# Mutations in a nanobody designed against FAD:protein FMN transferase

The target is an FAD:protein FMN transferase from Micromonospora, possibly a single domain of it. Its binding site combines a partly hydrophobic helical patch, edged by basic residues, with strands and loops that offer nonpolar side chains and exposed glycine backbone.

Target sequence: MATTTEPGRRAWVEQVMGLPVSVHLRGPGVRDAAVAARVGAFFAELRAADDTFSTYRPDSVLGRLDGRSPDPATAEPAVREVVELCERARLRTDGRFDARRLPLPRGGVGFDPSGLVKGWAVARAARWLTDLPDHDVCLNAGGDVLLRAAPDRPAWRVGVEDPQRPGHLLDVLERASGAVATSGT

Starting nanobody: QVQLAESGGGLVQAGGSLRLSCAASGRWANGDDGGWFRQAPGKERDFVAGIKRQKQYRYYADSVKGRFTITRDNYKNTLYLQMDSLKPEDTAVYYCKGFDMQYQREFRLPVWGQGTLVTVSS

Predicted complex (target, then binder):
Amino acid sequence: MATTTEPGRRAWVEQVMGLPVSVHLRGPGVRDAAVAARVGAFFAELRAADDTFSTYRPDSVLGRLDGRSPDPATAEPAVREVVELCERARLRTDGRFDARRLPLPRGGVGFDPSGLVKGWAVARAARWLTDLPDHDVCLNAGGDVLLRAAPDRPAWRVGVEDPQRPGHLLDVLERASGAVATSGT
Amino acid sequence: QVQLAESGGGLVQAGGSLRLSCAASGRWANGDDGGWFRQAPGKERDFVAGIKRQKQYRYYADSVKGRFTITRDNYKNTLYLQMDSLKPEDTAVYYCKGFDMQYQREFRLPVWGQGTLVTVSS
């Protein structure tokens, strides 16, 4: 029987952007400070996205606009990117997605990209984890799951939570890589 | 495709209470925001209350804070708005908002109910 070195595993879970977000890593030295620092950077980037795009907070970048549209000439790059992505989504959906004039939580009508920002922020932050060449990643952001495992390593076993009974599983999926949405339906 | 149906509206005297319900046909996306909005005649649709997947994250318009409570029952797939100490200025059509996962990880489409009328008489 060949002895396989099963890679170490570690998990982190935080509440960010109003979601439970978990990171599971497999690989060498998962308990090292350098790996923990990358996971910290991943979560910090999610918090920075909330600092930019929260429509609930008066002190976010969008909150400070107080309903005004971002100015393309002065908007920071992340805001310009999200505005462009929202416009593309509007065109692709024939106006069913339209972030431009939505009722804002703090009053009035204005730019609200909330339907896009969470997925965008998670995908962007995931580079902190997926740029680890020797680690497999299972990232779960409120049911949006991103997986990566080397072809010669075990697939991830991902539980699909029952939206009717939190904490109970409907199914267990095995995936080596990919994206899975497990939102309630 | 998620469809939302509000109920619980009606005529009530100032100081009274109503409880609105929003039932989804299907299930809303796990981890998505739910919310209540209202539209008075001649006005744009205004935010009333929001709730994230983590139920401790609840948000209220200043005009309703302390009087309205948003709750969520994931088992019944239903969003609620308890409205206490109602005032004539709360008169409006109330809409719930959720999201459809039609475009999965790229973005989520907002979905609105058809609305339920709340009339508060003095």

Numbering is sequential along each chain and follows no antibody scheme. All structures and outcomes here are computed from predicted complexes and their interfaces, not measured. Each trial mutates the best design so far, called the parent sequence.

1. R53K+Y59F alters binder Arg53, which forms a salt bridge with target Glu161, and its CDR2 neighbour Tyr59, which rests against target Tyr56. When the pair is introduced into the parent sequence, predicted binding declines sharply. No reliable complex emerges. The shorter reach of lysine or the missing tyrosine hydroxyl may matter, but their effects cannot be separated.

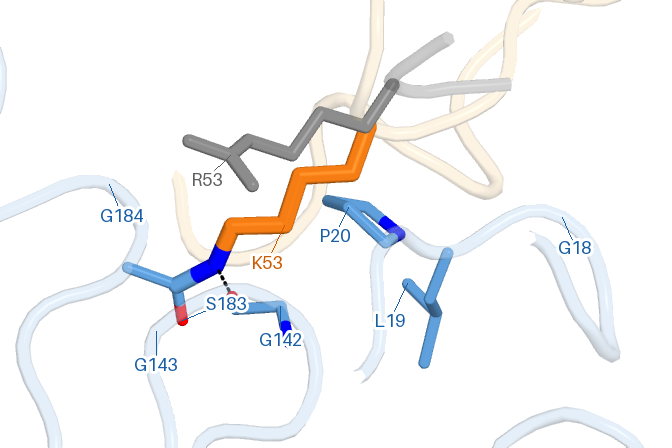
R53K near target Leu19, Gly142 and Ser183, with the old side chain gray, the new one orange and target residues blue. The close-ups each come from a single predicted structure, whose polar contacts are dashed; the text follows the consensus of the predictions, so the two can differ.

2. Y57Q+F107W changes CDR2 Tyr57, which lies against target Gly18, and CDR3 Phe107, which nestles among target Ala89, Arg92, Thr93, Phe97 and Leu116. Following these mutations, the modelled complex shows severely impaired binding. The binder's placement is uncertain. Tryptophan may crowd the helical patch, or glutamine may cover the glycine less well than a flat ring.

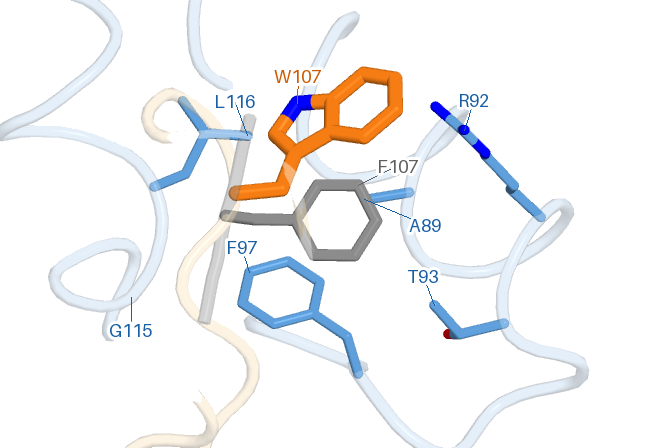
F107W among target Ala89, Arg92, Thr93, Phe97 and Leu116.

3. R53Q+F99Y replaces binder Arg53, the partner of target Glu161, and CDR3 Phe99, which grazes target Gly115. Carrying both, the design is predicted to be a stronger binder, and it becomes the parent sequence. Gln53 gives up the salt bridge, settles against target Leu19 and Gly142, and hydrogen-bonds to the Gly142 backbone. Tyr99 makes fuller contact with Gly115. Binder Gln56 gains a hydrogen bond to target Gln15, while binder Tyr103 and Arg105 lose links to target Arg96 and Ala179, respectively. A closer fit around the glycines may outweigh the losses, though neither mutation can be credited alone.

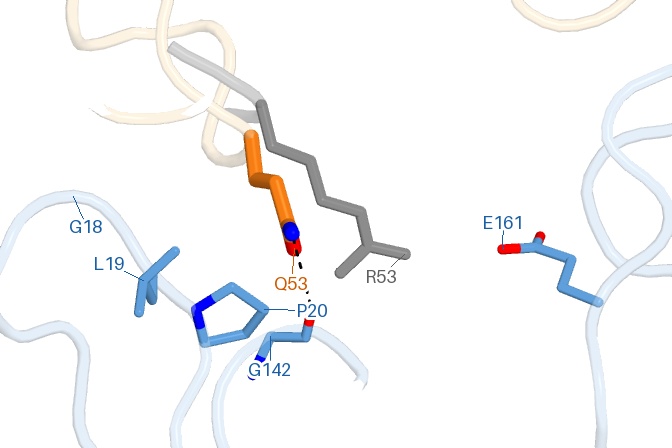
R53Q beside target Leu19, Gly142 and Glu161.

4. R27Y+Q56T changes CDR1 Arg27, now only brushing target Thr185, and CDR2 Gln56, hydrogen-bonded to target Gln15. The mutant is expected to bind far less avidly than the parent sequence. Tyr27 reaches target Ser183, but Thr56 finds no lasting partner, and binder Gln53 leaves target Gly142 for Gln15 and Gly18. This rearrangement of CDR2 may be the cost.

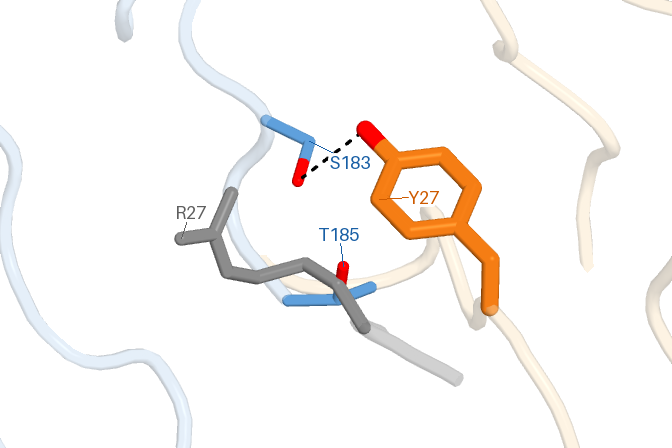
R27Y near target Ser183 and Thr185, with the old binder overlaid on the new pose.

5. D33K reverses the charge of CDR1 Asp33, which has no stable target contact in the parent sequence. The binder with D33K falls far short of that sequence in the prediction. It adopts no dependable pose. Asp33 pairs with target Lys118 in the starting design, so repulsion between the lysines is one possible cause.

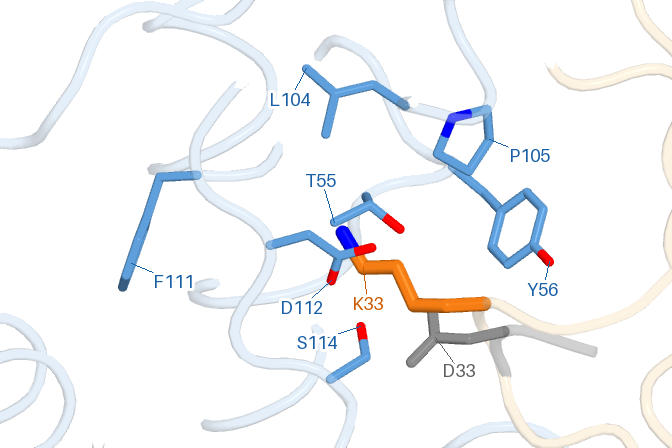
D33K overlaid on the earlier pose, near target Tyr56, Asp112 and Ser114.

6. F107M removes the CDR3 ring lodged against target Ala89, Thr93, Phe97 and Leu116. When it enters the parent sequence, computed binding drops steeply. The binder cannot be placed with confidence. Methionine is also hydrophobic, so the patch probably needs the flat, rigid shape of phenylalanine as well.

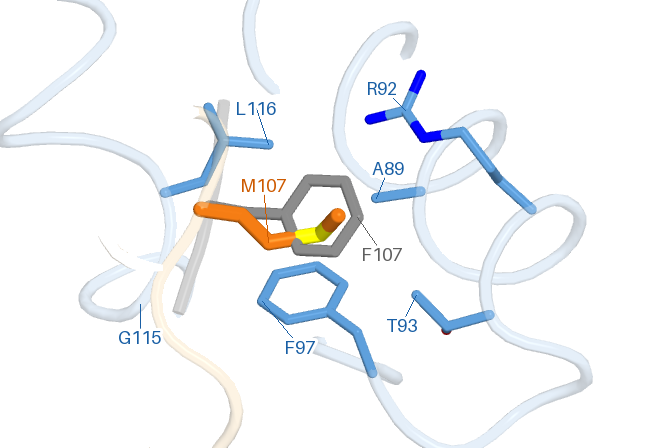
F107M among target Ala89, Thr93, Phe97 and Leu116.

7. Y59G+P110R replaces binder Tyr59, which leans on target Tyr56, and CDR3 Pro110, which skims target Arg96. Following the change, predicted binding is greatly impaired. No trustworthy arrangement is found. Glycine removes aromatic packing, arginine brings positive charge near Arg96, and both could loosen the binder's backbone, so several causes are plausible.

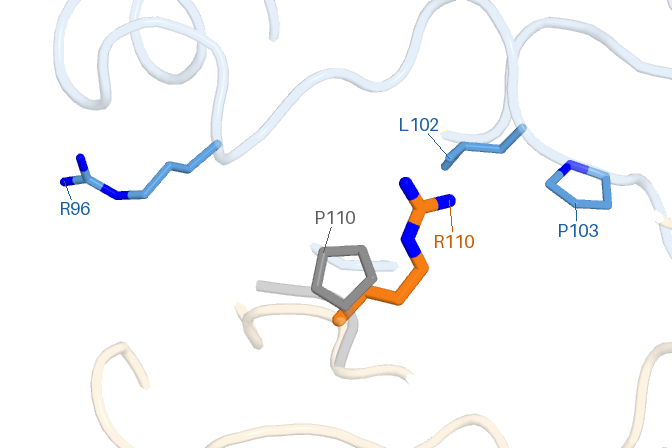
P110R overlaid on the earlier pose, near target Arg96, Leu102 and Pro103.

8. K52I+Q53I changes CDR2 Lys52, which contacts target Gly18 and Tyr56, and Gln53, which engages target Leu19 and Gly142. Carrying both isoleucines, the design is modelled as a much weaker binder than the parent sequence. Its docking is unresolved. Branched nonpolar side chains may lack the reach and hydrogen bonding that this surface favors.

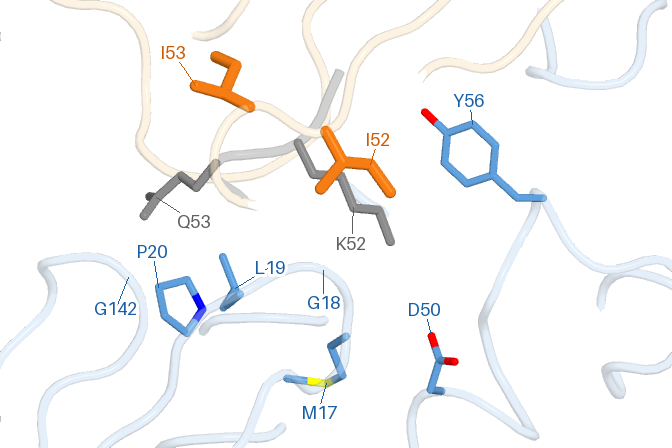
K52I+Q53I beside target Gly18, Leu19, Tyr56 and Gly142.

9. M101H replaces CDR3 Met101, which makes only glancing contact with target Ser183. The mutant is expected to bind more avidly, and it becomes the parent sequence. His101 has no persistent target contact, but binder Arg105 regains target Ala179 and binder Arg108 packs against target Gly115. Direct contacts at the mutated position do not explain the gain, which may come from a change in the shape of CDR3.

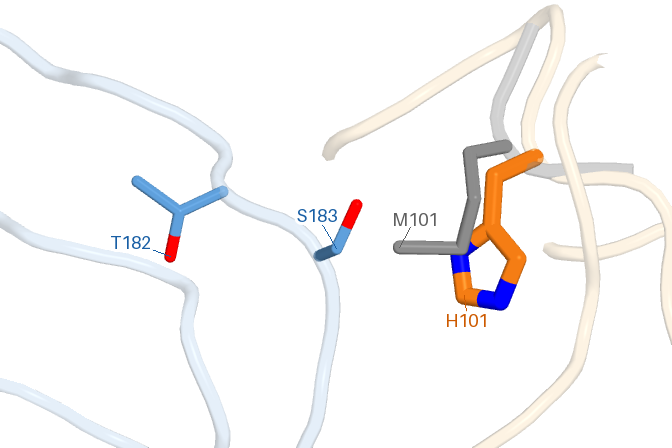
M101H near target Thr182 and Ser183.

10. Q54F changes CDR2 Gln54, which fits against target Gln15, Gly18, Leu19 and Pro20 and shares a backbone hydrogen bond with Gly18. The binder with Q54F is predicted to underperform the parent sequence by a wide margin. Phe54 keeps only Pro20, binder Gln53 loses target Leu19, and binder Gln56 loses its bond to target Gln15. The bulky ring probably unseats the loop.

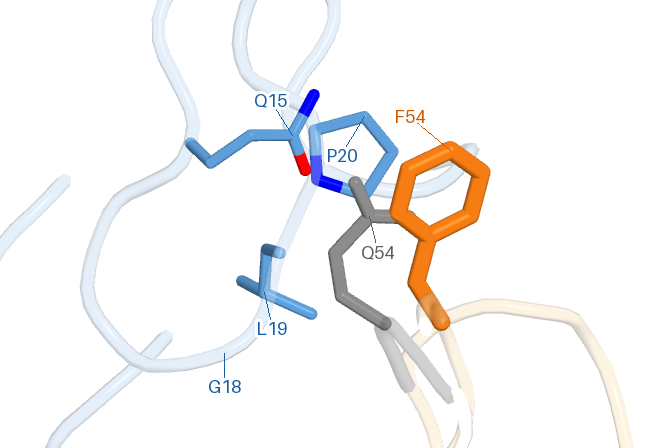
Q54F beside target Gln15, Gly18, Leu19 and Pro20.

11. D32Y+Q54T replaces CDR1 Asp32, which lacks a consistent target partner, and binder Gln54, seated against target Gln15 and Gly18 through Pro20. When both are introduced, predicted binding holds roughly steady, and the parent sequence is retained. Tyr32 meets target Gly115 and Lys118. Thr54 preserves the backbone bond and adds hydrogen bonds to target Gln15 and the Gly18 backbone. Meanwhile, binder Gln56 and Arg108 lose their bonds to target Gln15 and Ser114, so gains and losses may cancel.

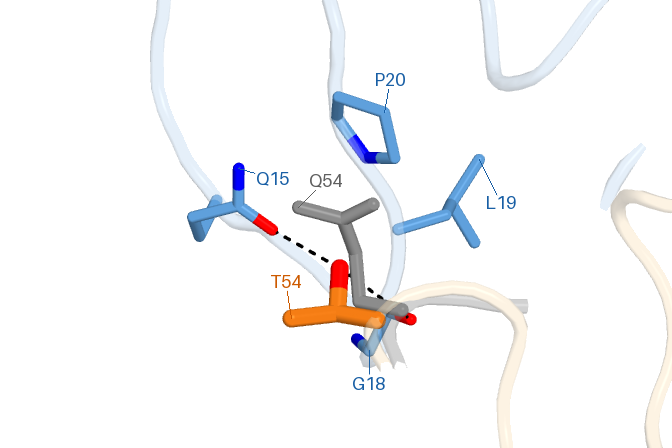
Q54T beside target Gln15, Gly18, Leu19 and Pro20.

12. Y57R exchanges the CDR2 tyrosine lying against target Gly18. Following this mutation, the computed complex shows much poorer binding. No credible pose remains. Glycine leaves backbone exposed for a ring to cover, and a flexible, charged arginine is likely a poor substitute.

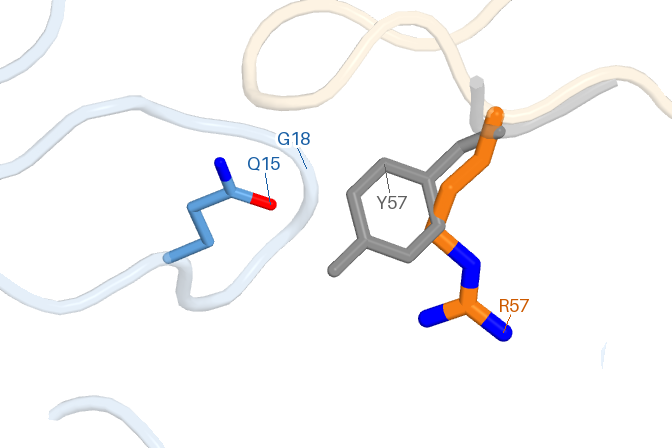
Y57R overlaid on the earlier pose, near target Gln15 and Gly18.

13. Q53I replaces the binder glutamine that touches target Leu19 and hydrogen-bonds to the Gly142 backbone. Carrying it, the binder is predicted to be far weaker than the parent sequence. Ile53 still touches Gly142, but its side chain cannot hydrogen-bond, and binder Gln54 loses its hold on target Gln15 and Gly18. The Gln53 amide thus appears to help position its neighbour too.

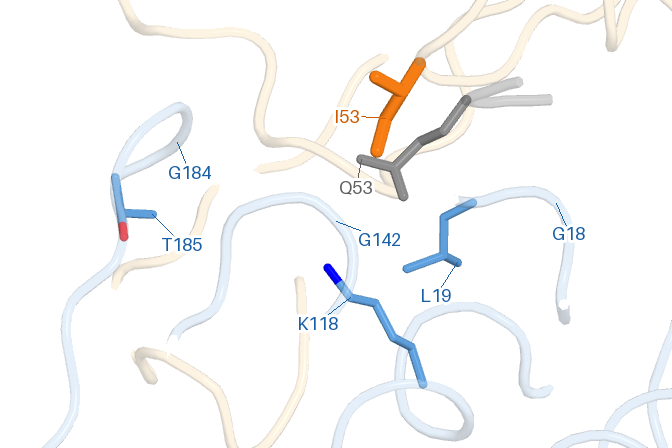
Q53I near target Gly18, Leu19 and Gly142.

14. I51F+F107R changes CDR2 Ile51, in marginal contact with target Tyr56, and binder Phe107, set against target Ala89, Thr93, Phe97 and Leu116. The mutant is expected to bind much less avidly than the parent sequence. Its position on the target is undetermined. Burying a charge in the nonpolar patch is a likely penalty, although the added bulk of Phe51 may contribute.

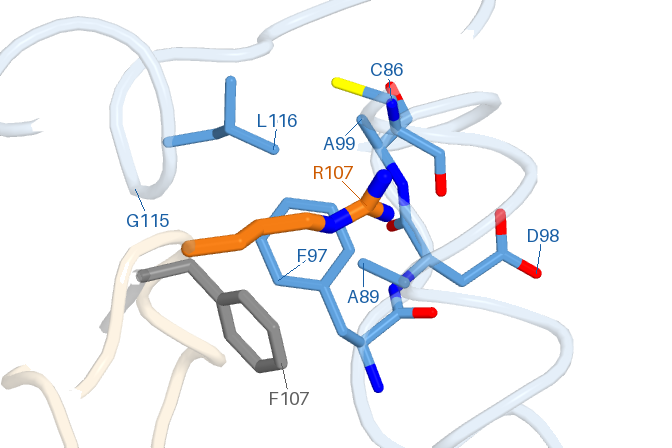
F107R overlaid on the earlier pose, among target Ala89, Phe97 and Leu116.

15. N30G+Q54F alters CDR1 Asn30, which has no regular target contact, and binder Gln54, which contacts target Gln15 and Gly18 through Pro20. The binder with this pair underperforms the parent sequence in the prediction. Gly30 makes no lasting contact either, while Phe54 retains Gln15 and the backbone bond to Gly18 but loses Leu19 and Pro20. The decline is milder than with Q54F alone, perhaps because a more flexible CDR1 helps accommodate the ring.

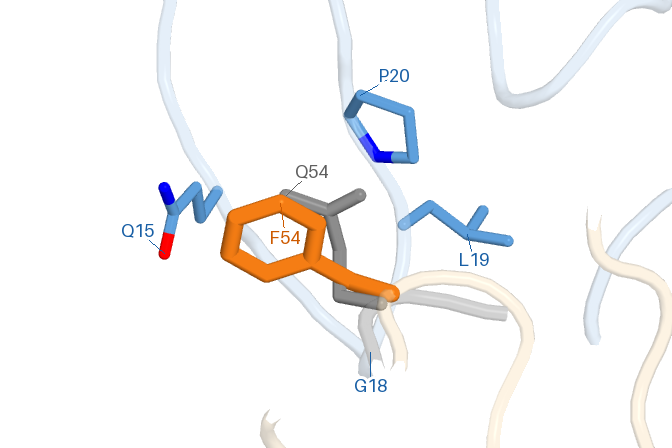
Q54F, from N30G+Q54F, beside target Gln15, Gly18, Leu19 and Pro20.

The best design carries R53Q+F99Y+M101H. It has a confidently modelled interface and is predicted to bind far better than the starting nanobody.

Final sequence: QVQLAESGGGLVQAGGSLRLSCAASGRWANGDDGGWFRQAPGKERDFVAGIKQQKQYRYYADSVKGRFTITRDNYKNTLYLQMDSLKPEDTAVYYCKGYDHQYQREFRLPVWGQGTLVTVSS

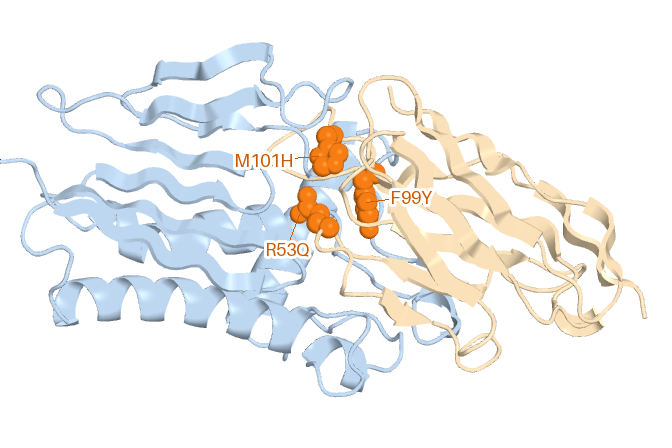
The whole final complex, with the target pale blue, the binder pale orange and the side chains that differ from the start as orange spheres.

At the target's helical patch, the predictions favor phenylalanine at binder position 107. Methionine is a poor replacement, and paired mutations that include tryptophan or arginine also fare badly. Around it, binder Tyr103 and Leu109 pack near target Arg96, Glu106 pairs with target Arg92, and Arg108 bonds to the backbone of target Ser114 and Gly115. Framework Phe37, Arg45 and Trp112 surround target Pro103. These supporting positions are untested by mutation.

In CDR2, the predictions favor polar side chains that fit closely against the target's backbone: glutamine at 53, and glutamine at 54, or possibly threonine alongside Tyr32. They also favor keeping Tyr57 over target Gly18 and, on evidence from paired mutations only, Lys52 and Tyr59 against target Tyr56. In CDR3, His101 appears to help indirectly, while Tyr99 is supported only together with Gln53. The changes to avoid are lysine at 33, isoleucine at 53, phenylalanine at 54, arginine at 57 and loss of the phenyl ring at 107.